Interviewer: The target is a thioredoxin family protein from Flavobacteriaceae: MTPKIIQTEEEYKEVIENNDSVLIYFGTQSCGVSESMEEKVYGLIEEKFPKIKFFYVNINFSPKITATYNAFSEPTVLVYFSGKEYVRKSRHFGLFELENAIERIYNIFY

The starting minibinder is: LAEQIARMARSVERAERLLRLARAEGDPGLIRQGEDLLRLARAAHQRVAGDGRPVPQEEIREIQSKTHTLVVKLVEAQ

Folding the sequences together gives this model.
């Protein structure tokens, strides 16, 4: 798993504008933890929603992005389609709950 | 400018798909929203791809907002 990392608000805006569908995972780095929520979400996207691009924001390293997009709870997942936020899940969400939320939108978009 | 051309082309394709889905639902309000969105997306695409003029940010935001509204309503209708 090698997600691309967003560090600045300018990069964030470019990612949202230049990709048709994007998932942004906000977390604190947990190196070496297999089956972390981050890895589970990445696997879900790769397997079931391949048109969605996966990106990572470290909450501690990018506090301005975290504040601008109101993503203070770890983890927070934001999913964008066509430049607009459609799905937001924070803190205590199940992988299945996230999958269902994305699938309903994805099937209409694609 | 090339980025806007590609982005507006995708907006047209999306609007065409959403209109097809709205017609399958048979709801006149959804169909009107899809037709309106397609008209806006086509005008924006023509502006940048045909006339070589950038699309104003406000017009892009309107397309995004109307797309969002229509998608949510279509999800609810499913």
């Amino acid at each position: 798993m090698t997600p691309k990392i967003i560090q600045t608000e300018e990069e964030y805006k470019e990612v949202i504008e230049n990709n048709d569908s994007v998932l942004i995972y906000f977390g604190t780095q947990s190196c070496g933890v297999s089956e972390s929520m981050e890895e589970k979400v990445y696997g879900l996207i790769e397997e079931k929603f391949p048109k969605i691009k996966f990106f990572y924001v470290n909450i501690n390293f990018s506090p301005k992005i975290t504040a601008t997009y109101n993503a203070f709870s770890e983890p927070t997942v934001l999913v964008y389609f066509s430049g607009k936020e459609y799905v937001r899940k924070s803190r205590h969400f199940g992988l299945f709950e996230l999958e269902n939320a994305i699938e309903r939108i994805y099937n209409i978009f694609y | 400018l090339a980025e806007q051309i590609a982005r507006m082309a995708r907006s047209v394709e999306r609007a065409e798909r959403l209109l097809r889905l709205a017609r399958a639902e048979g709801d006149p309000g959804l169909i009107r929203q899809g037709e309106d969105l397609l008209r806006l997306a086509r005008a924006a695409h023509q502006r940048v791809a045909g006339d070589g003029r950038p699309v104003p940010q406000e017009e892009i935001r309107e397309i995004q907002s109307k797309t969002h509204t229509l998608v949510v309503k279509l999800v609810e209708a499913q």

Where do they meet?

Designer: The binder's first and third helices cover a hydrophobic patch formed by the target's Tyr86, Ile105, Ile108 and Phe109. Nearby, binder arginines reach the target's Asp20 and the backbone at its C-terminus. All structures and binding outcomes here are computed predictions, not measurements.

Interviewer: Is leucine in place of the binder's Val71 expected to enhance or reduce affinity?

Designer: It is expected to reduce it. Either side chain in this third-helix position meets that same patch, but the binder's Leu74 loses the target's Ile108. Leucine's extra bulk may shift the helix.

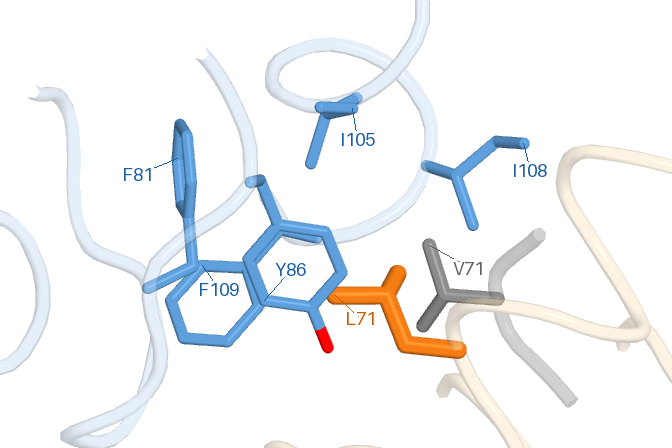
Leucine in place of Val71, with the old side chain gray, the new orange, and target residues including Tyr86 and Phe109 blue. Dashes in these pictures mark polar contacts in a single prediction; the text follows the consensus of the predictions, so the two can differ.

Interviewer: Would you expect that leucine, plus isoleucine in place of Thr67, to loosen the binder's hold?

Designer: Yes, the predicted hold loosens greatly. Thr67 only grazes the target's Tyr86 and Phe109, and isoleucine only grazes its Ser82, so the added hydrophobic surface finds little to cover.

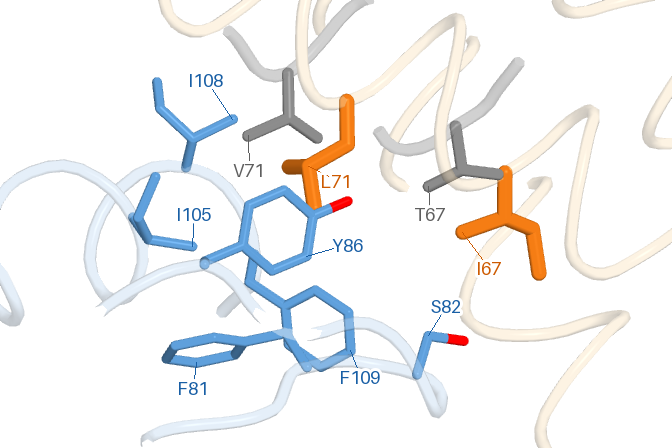
Leucine in place of Val71 and isoleucine in place of Thr67, near target Ser82, Tyr86 and Phe109.

Interviewer: Tell me whether arginine in place of Gln64 affects binding.

Designer: It seems to: predicted binding improves. Glutamine, on the third helix, just brushes the target's Ser82 loop. Arginine hydrogen-bonds to the target backbone at Ile16, Glu17 and Asn19, and rests against Glu17 and Ser82. A long, positive side chain probably suits the carbonyls at this helix end. This mutant becomes the best design so far.

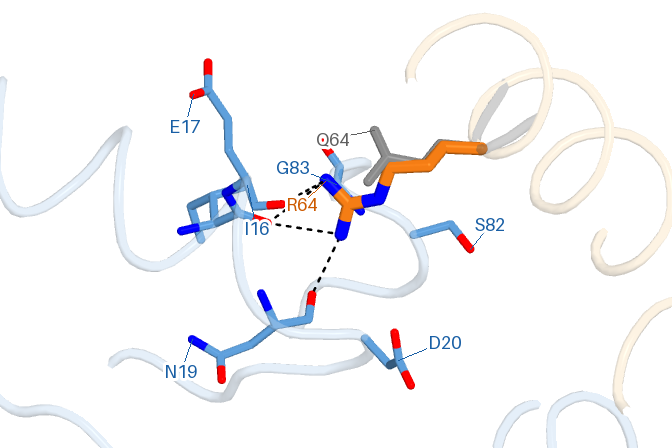
Arginine in place of Gln64 near target Ile16, Glu17 and Asn19, with the old binder overlaid on the new pose.

Interviewer: Are alanine in place of Arg64 and isoleucine in place of Val75 tolerated without loss of affinity?

Designer: No, much predicted affinity is lost. Alanine cannot make arginine's hydrogen bonds, while isoleucine keeps the target's Ile108 but loses its Arg104 and Ile105. Either mutation could contribute.

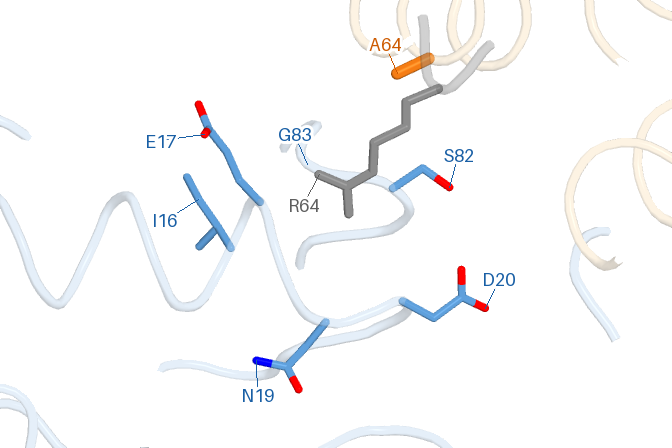
Alanine in place of Arg64, near target Ile16, Glu17 and Asn19.

Interviewer: Should phenylalanine in place of Arg7, with glutamine in place of Arg17, enhance or reduce affinity?

Designer: A large reduction is expected. Both are in the first helix. Phenylalanine gives up Arg7's hydrogen bond to the target's Glu17 backbone. Glutamine still bonds to the target's Ile108 backbone but loses Asn107 and Tyr110.

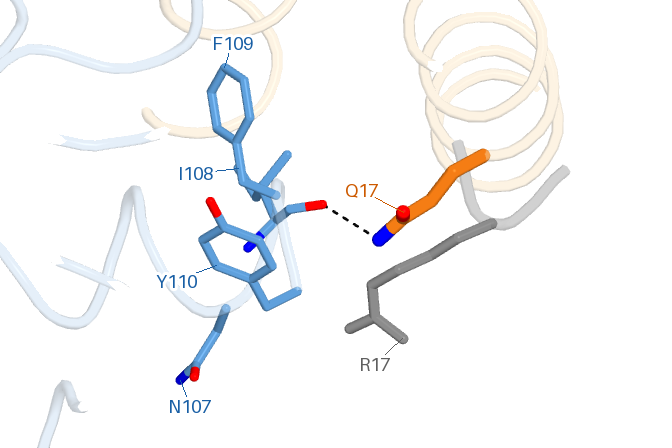
Glutamine in place of Arg17, near target Asn107, Ile108 and Tyr110.

Interviewer: Would alanine in place of Arg17, alone, loosen the hold?

Designer: Yes, the predicted hold is far looser, and the model cannot place the binder reliably. Arg17 normally bonds to the backbone of the target's Asn107 and Ile108 and lies against Tyr110, so it probably anchors the binder at this helix end.

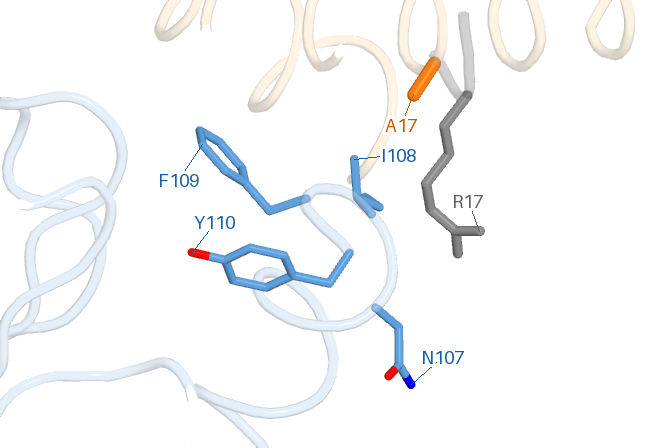
Alanine in place of Arg17, with target Asn107, Ile108 and Tyr110.

Interviewer: Tell me whether serine in place of Arg17, with leucine in place of Val75, affects binding.

Designer: It seems to: modelled binding weakens sharply. Leucine preserves valine's contacts, whereas serine hardly reaches the target's Ile108. The missing arginine is the likelier cause.

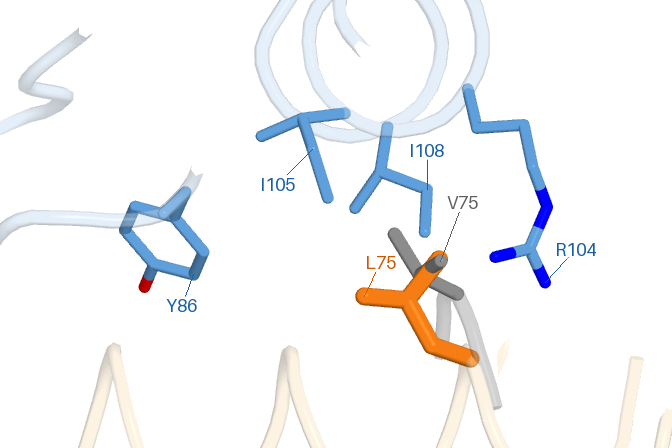
Leucine in place of Val75, near target Arg104, Ile105 and Ile108.

Interviewer: Are glutamine in place of Arg14 and tyrosine in place of Arg64 tolerated?

Designer: No, predicted affinity falls steeply. Glutamine still touches the target's Phe109 but loses the hydrogen bond to its backbone and the salt bridge to Asp20. Tyrosine leans on the target's Ser82 without replacing Arg64's hydrogen bonds.

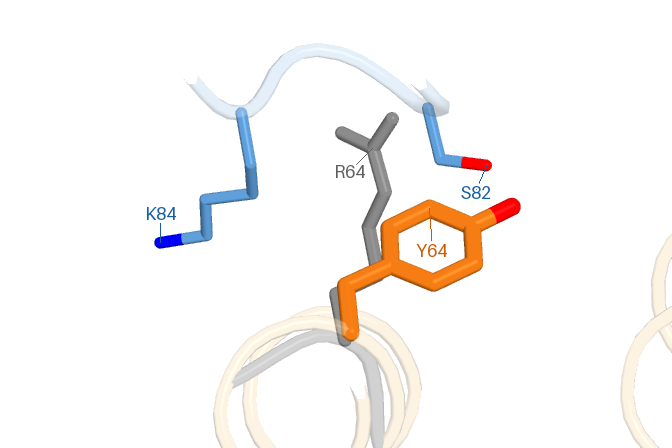
Tyrosine in place of Arg64 near target Ser82 and Lys84, with the old binder overlaid on the new pose.

Interviewer: Is histidine in place of Arg7, with threonine in place of Arg17, expected to enhance or reduce affinity?

Designer: It is expected to reduce it greatly. Histidine makes no lasting contact, and threonine only skims the target's Ile108. Both seem too short for the arginines' backbone bonds, and Arg14 and Arg64 lose some of theirs too.

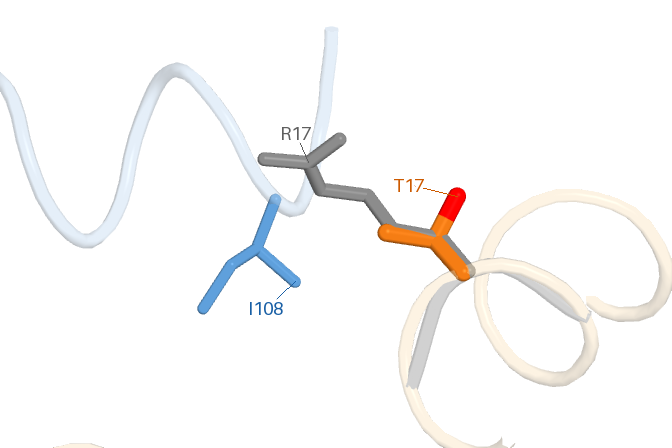
Threonine in place of Arg17 near target Ile108, with the old binder overlaid on the new pose.

Interviewer: Would you expect asparagine in place of Arg64 to loosen the hold?

Designer: Yes, it loosens in the prediction. Asparagine bonds to the target's Ser82 backbone instead of Ile16, Glu17 and Asn19, and Arg14's salt bridge disappears. Polarity without arginine's reach and charge appears insufficient.

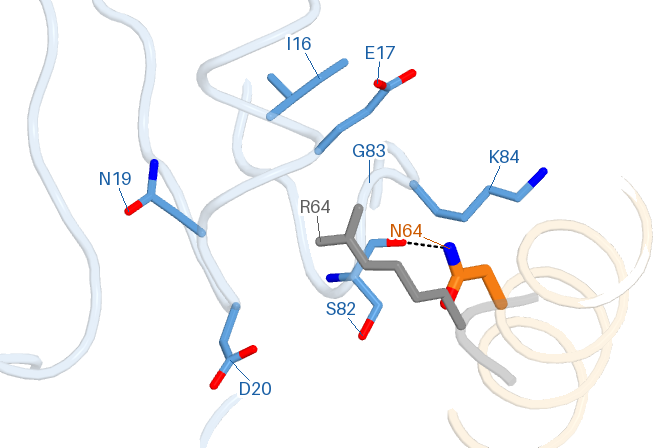
Asparagine in place of Arg64, near target Glu17, Asn19 and Ser82.

Interviewer: Tell me whether lysine in place of Arg14 affects binding.

Designer: It seems to: predicted binding weakens greatly. Lysine keeps the charge and the contacts with the target's Phe109, yet loses the salt bridge to Asp20. Arginine's broad guanidinium group may be needed to engage both at once.

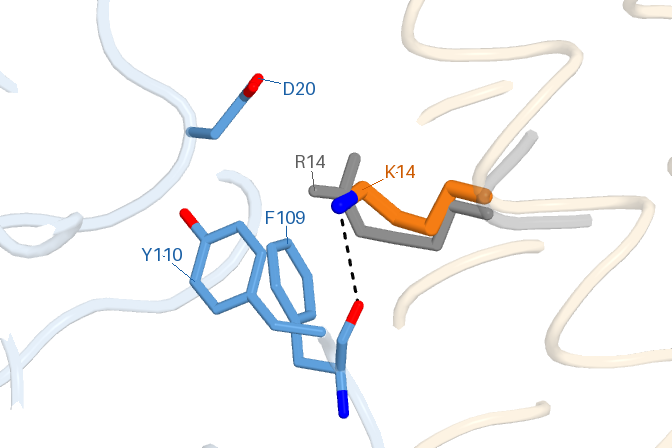
Lysine in place of Arg14, near target Asp20 and Phe109.

Interviewer: Are phenylalanines in place of both Leu21 and His68 tolerated?

Designer: Yes, and predicted affinity even improves. Position 21, on the first helix, meets the target's Ile108 either way. On the third helix, histidine rests only on the target's Lys84, while phenylalanine also covers Phe81 and Tyr86. A nonpolar ring plausibly suits those aromatics, though the mutations arrive together. Both carry forward in the best design so far.

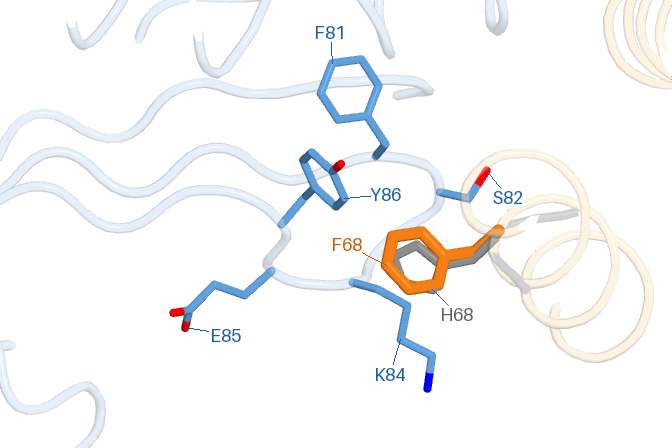
Phenylalanine in place of His68, near target Phe81, Lys84 and Tyr86.

Interviewer: Should glutamine in place of Arg7, with leucine in place of Phe21, enhance or reduce affinity?

Designer: It is expected to do neither. Glutamine loses the bond to the target's Glu17, and leucine still meets its Ile108. This suggests Arg7 is dispensable and Phe68 supplies most of the preceding gain. Neither mutation is kept.

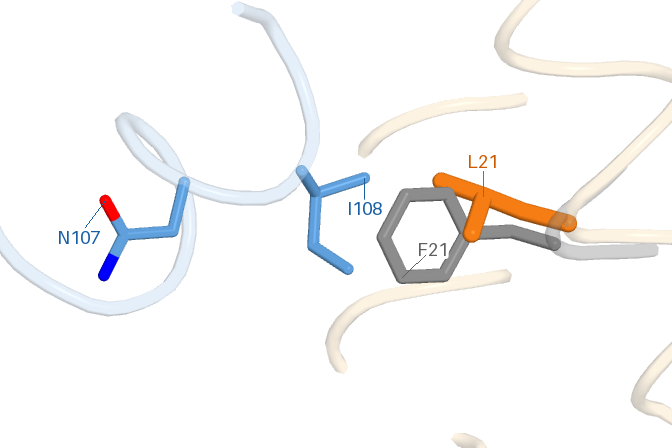
Leucine in place of Phe21, near target Asn107 and Ile108.

Interviewer: Would tyrosine in place of Phe68 loosen the hold?

Designer: No, the modelled hold is about the same. Tyrosine keeps the ring contacts and adds a hydrogen bond to the target's Glu85 backbone, which may merely offset the cost of shedding water. Phenylalanine stays.

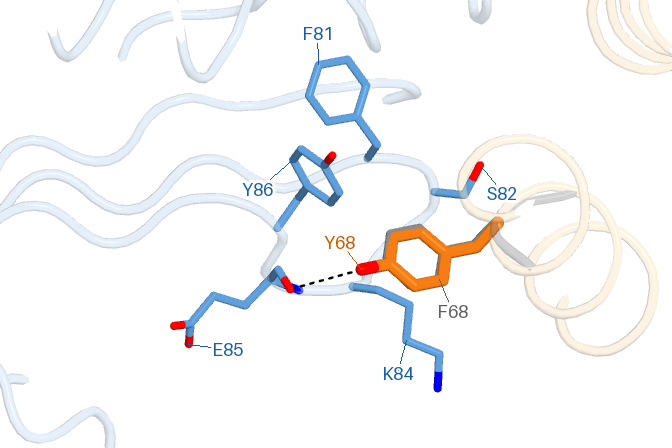
Tyrosine in place of Phe68, near target Phe81, Glu85 and Tyr86.

Interviewer: Tell me whether asparagine in place of Arg64, with glutamine in place of Val75, affects binding.

Designer: It seems to: computed binding is far weaker. Arg64's backbone bonds vanish again. Glutamine bonds to the target's Tyr86 but loses Ile105, and its polar amide may fit the hydrophobic patch poorly.

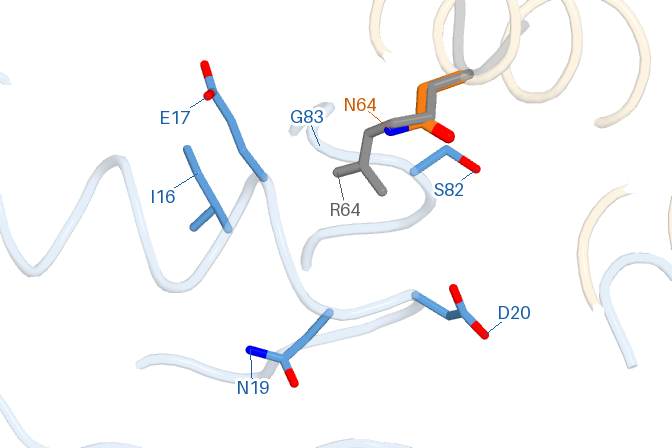
Asparagine in place of Arg64, near target Ile16, Glu17 and Ser82.

Interviewer: Is tryptophan in place of Phe21 tolerated?

Designer: Yes, with predicted affinity essentially unchanged. The larger ring still meets only the target's Ile108, so its extra surface apparently adds little. Phe21 remains.

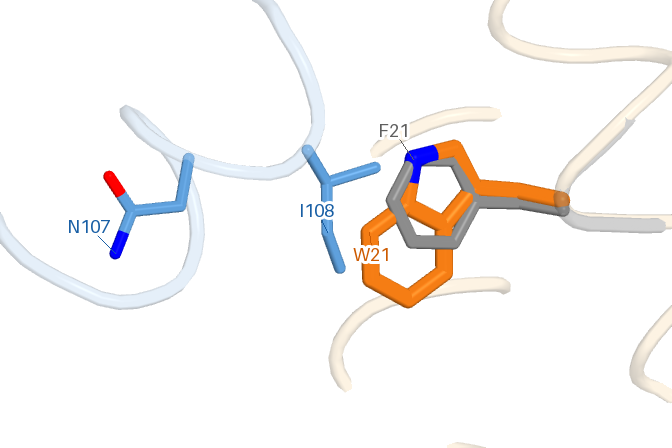
Tryptophan in place of Phe21, near target Asn107 and Ile108.

Interviewer: Is valine in place of Arg17, with aspartate in place of Phe68, expected to enhance or reduce affinity?

Designer: A large reduction is expected, with no dependable pose to inspect. Valine's side chain cannot hydrogen-bond, and aspartate would bring a charge to the target's aromatic surface. Losing Arg17 could alone explain the result.

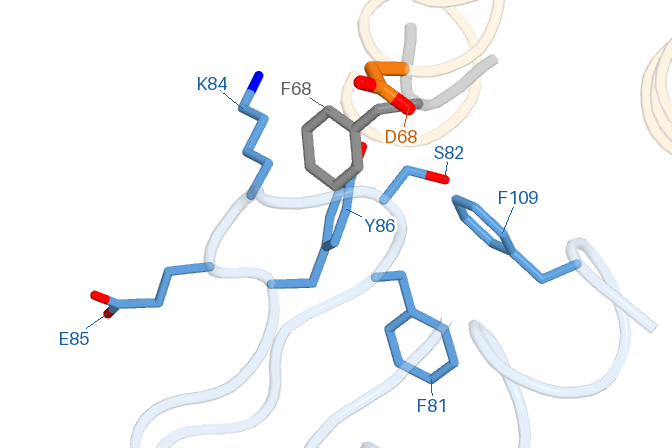
Aspartate in place of Phe68, with target Phe81, Lys84 and Tyr86.

Interviewer: Would glutamate in place of Thr69 loosen the hold?

Designer: No, the predicted hold is much the same. Neither side chain engages the target consistently from this third-helix position, and threonine stays.

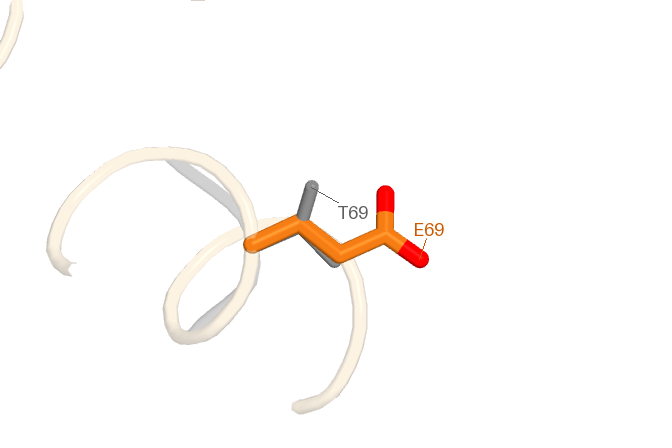
Glutamate in place of Thr69, with no target residue close enough to draw.

Interviewer: Which design is best overall?

Designer: The one with arginine in place of Gln64 and phenylalanines in place of Leu21 and His68. It has a confidently modelled interface and is predicted to bind far better than the start: LAEQIARMARSVERAERLLRFARAEGDPGLIRQGEDLLRLARAAHQRVAGDGRPVPQEEIREIRSKTFTLVVKLVEAQ

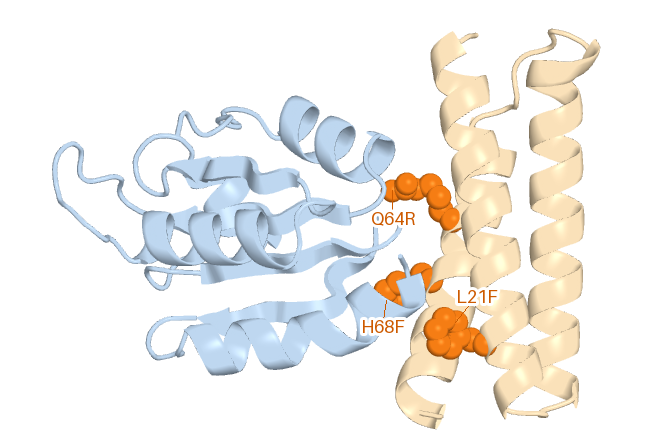
The final complex, with the target pale blue, the binder pale orange and the changed side chains as orange spheres.

Interviewer: What does this target want from a binder?

Designer: The predictions favor arginines around a hydrophobic center. The binder's Arg14 links the target's Asp20 and Phe109, while Arg17 and Arg64 bond to backbone at the ends of target helices. Every mutant replacing one of these is predicted to bind less well, even with lysine at 14.

In the center, they favor phenylalanine or tyrosine at binder position 68, against the target's Phe81 and Tyr86, and valine over leucine at 71. Valine also suits 75, though its replacements never appear alone. Position 21 accepts hydrophobic side chains of varied size, and 7 and 69 look forgiving. Avoid shortening the anchoring arginines, crowding position 71 and, more tentatively, putting a charge at 68 or a polar group at 75.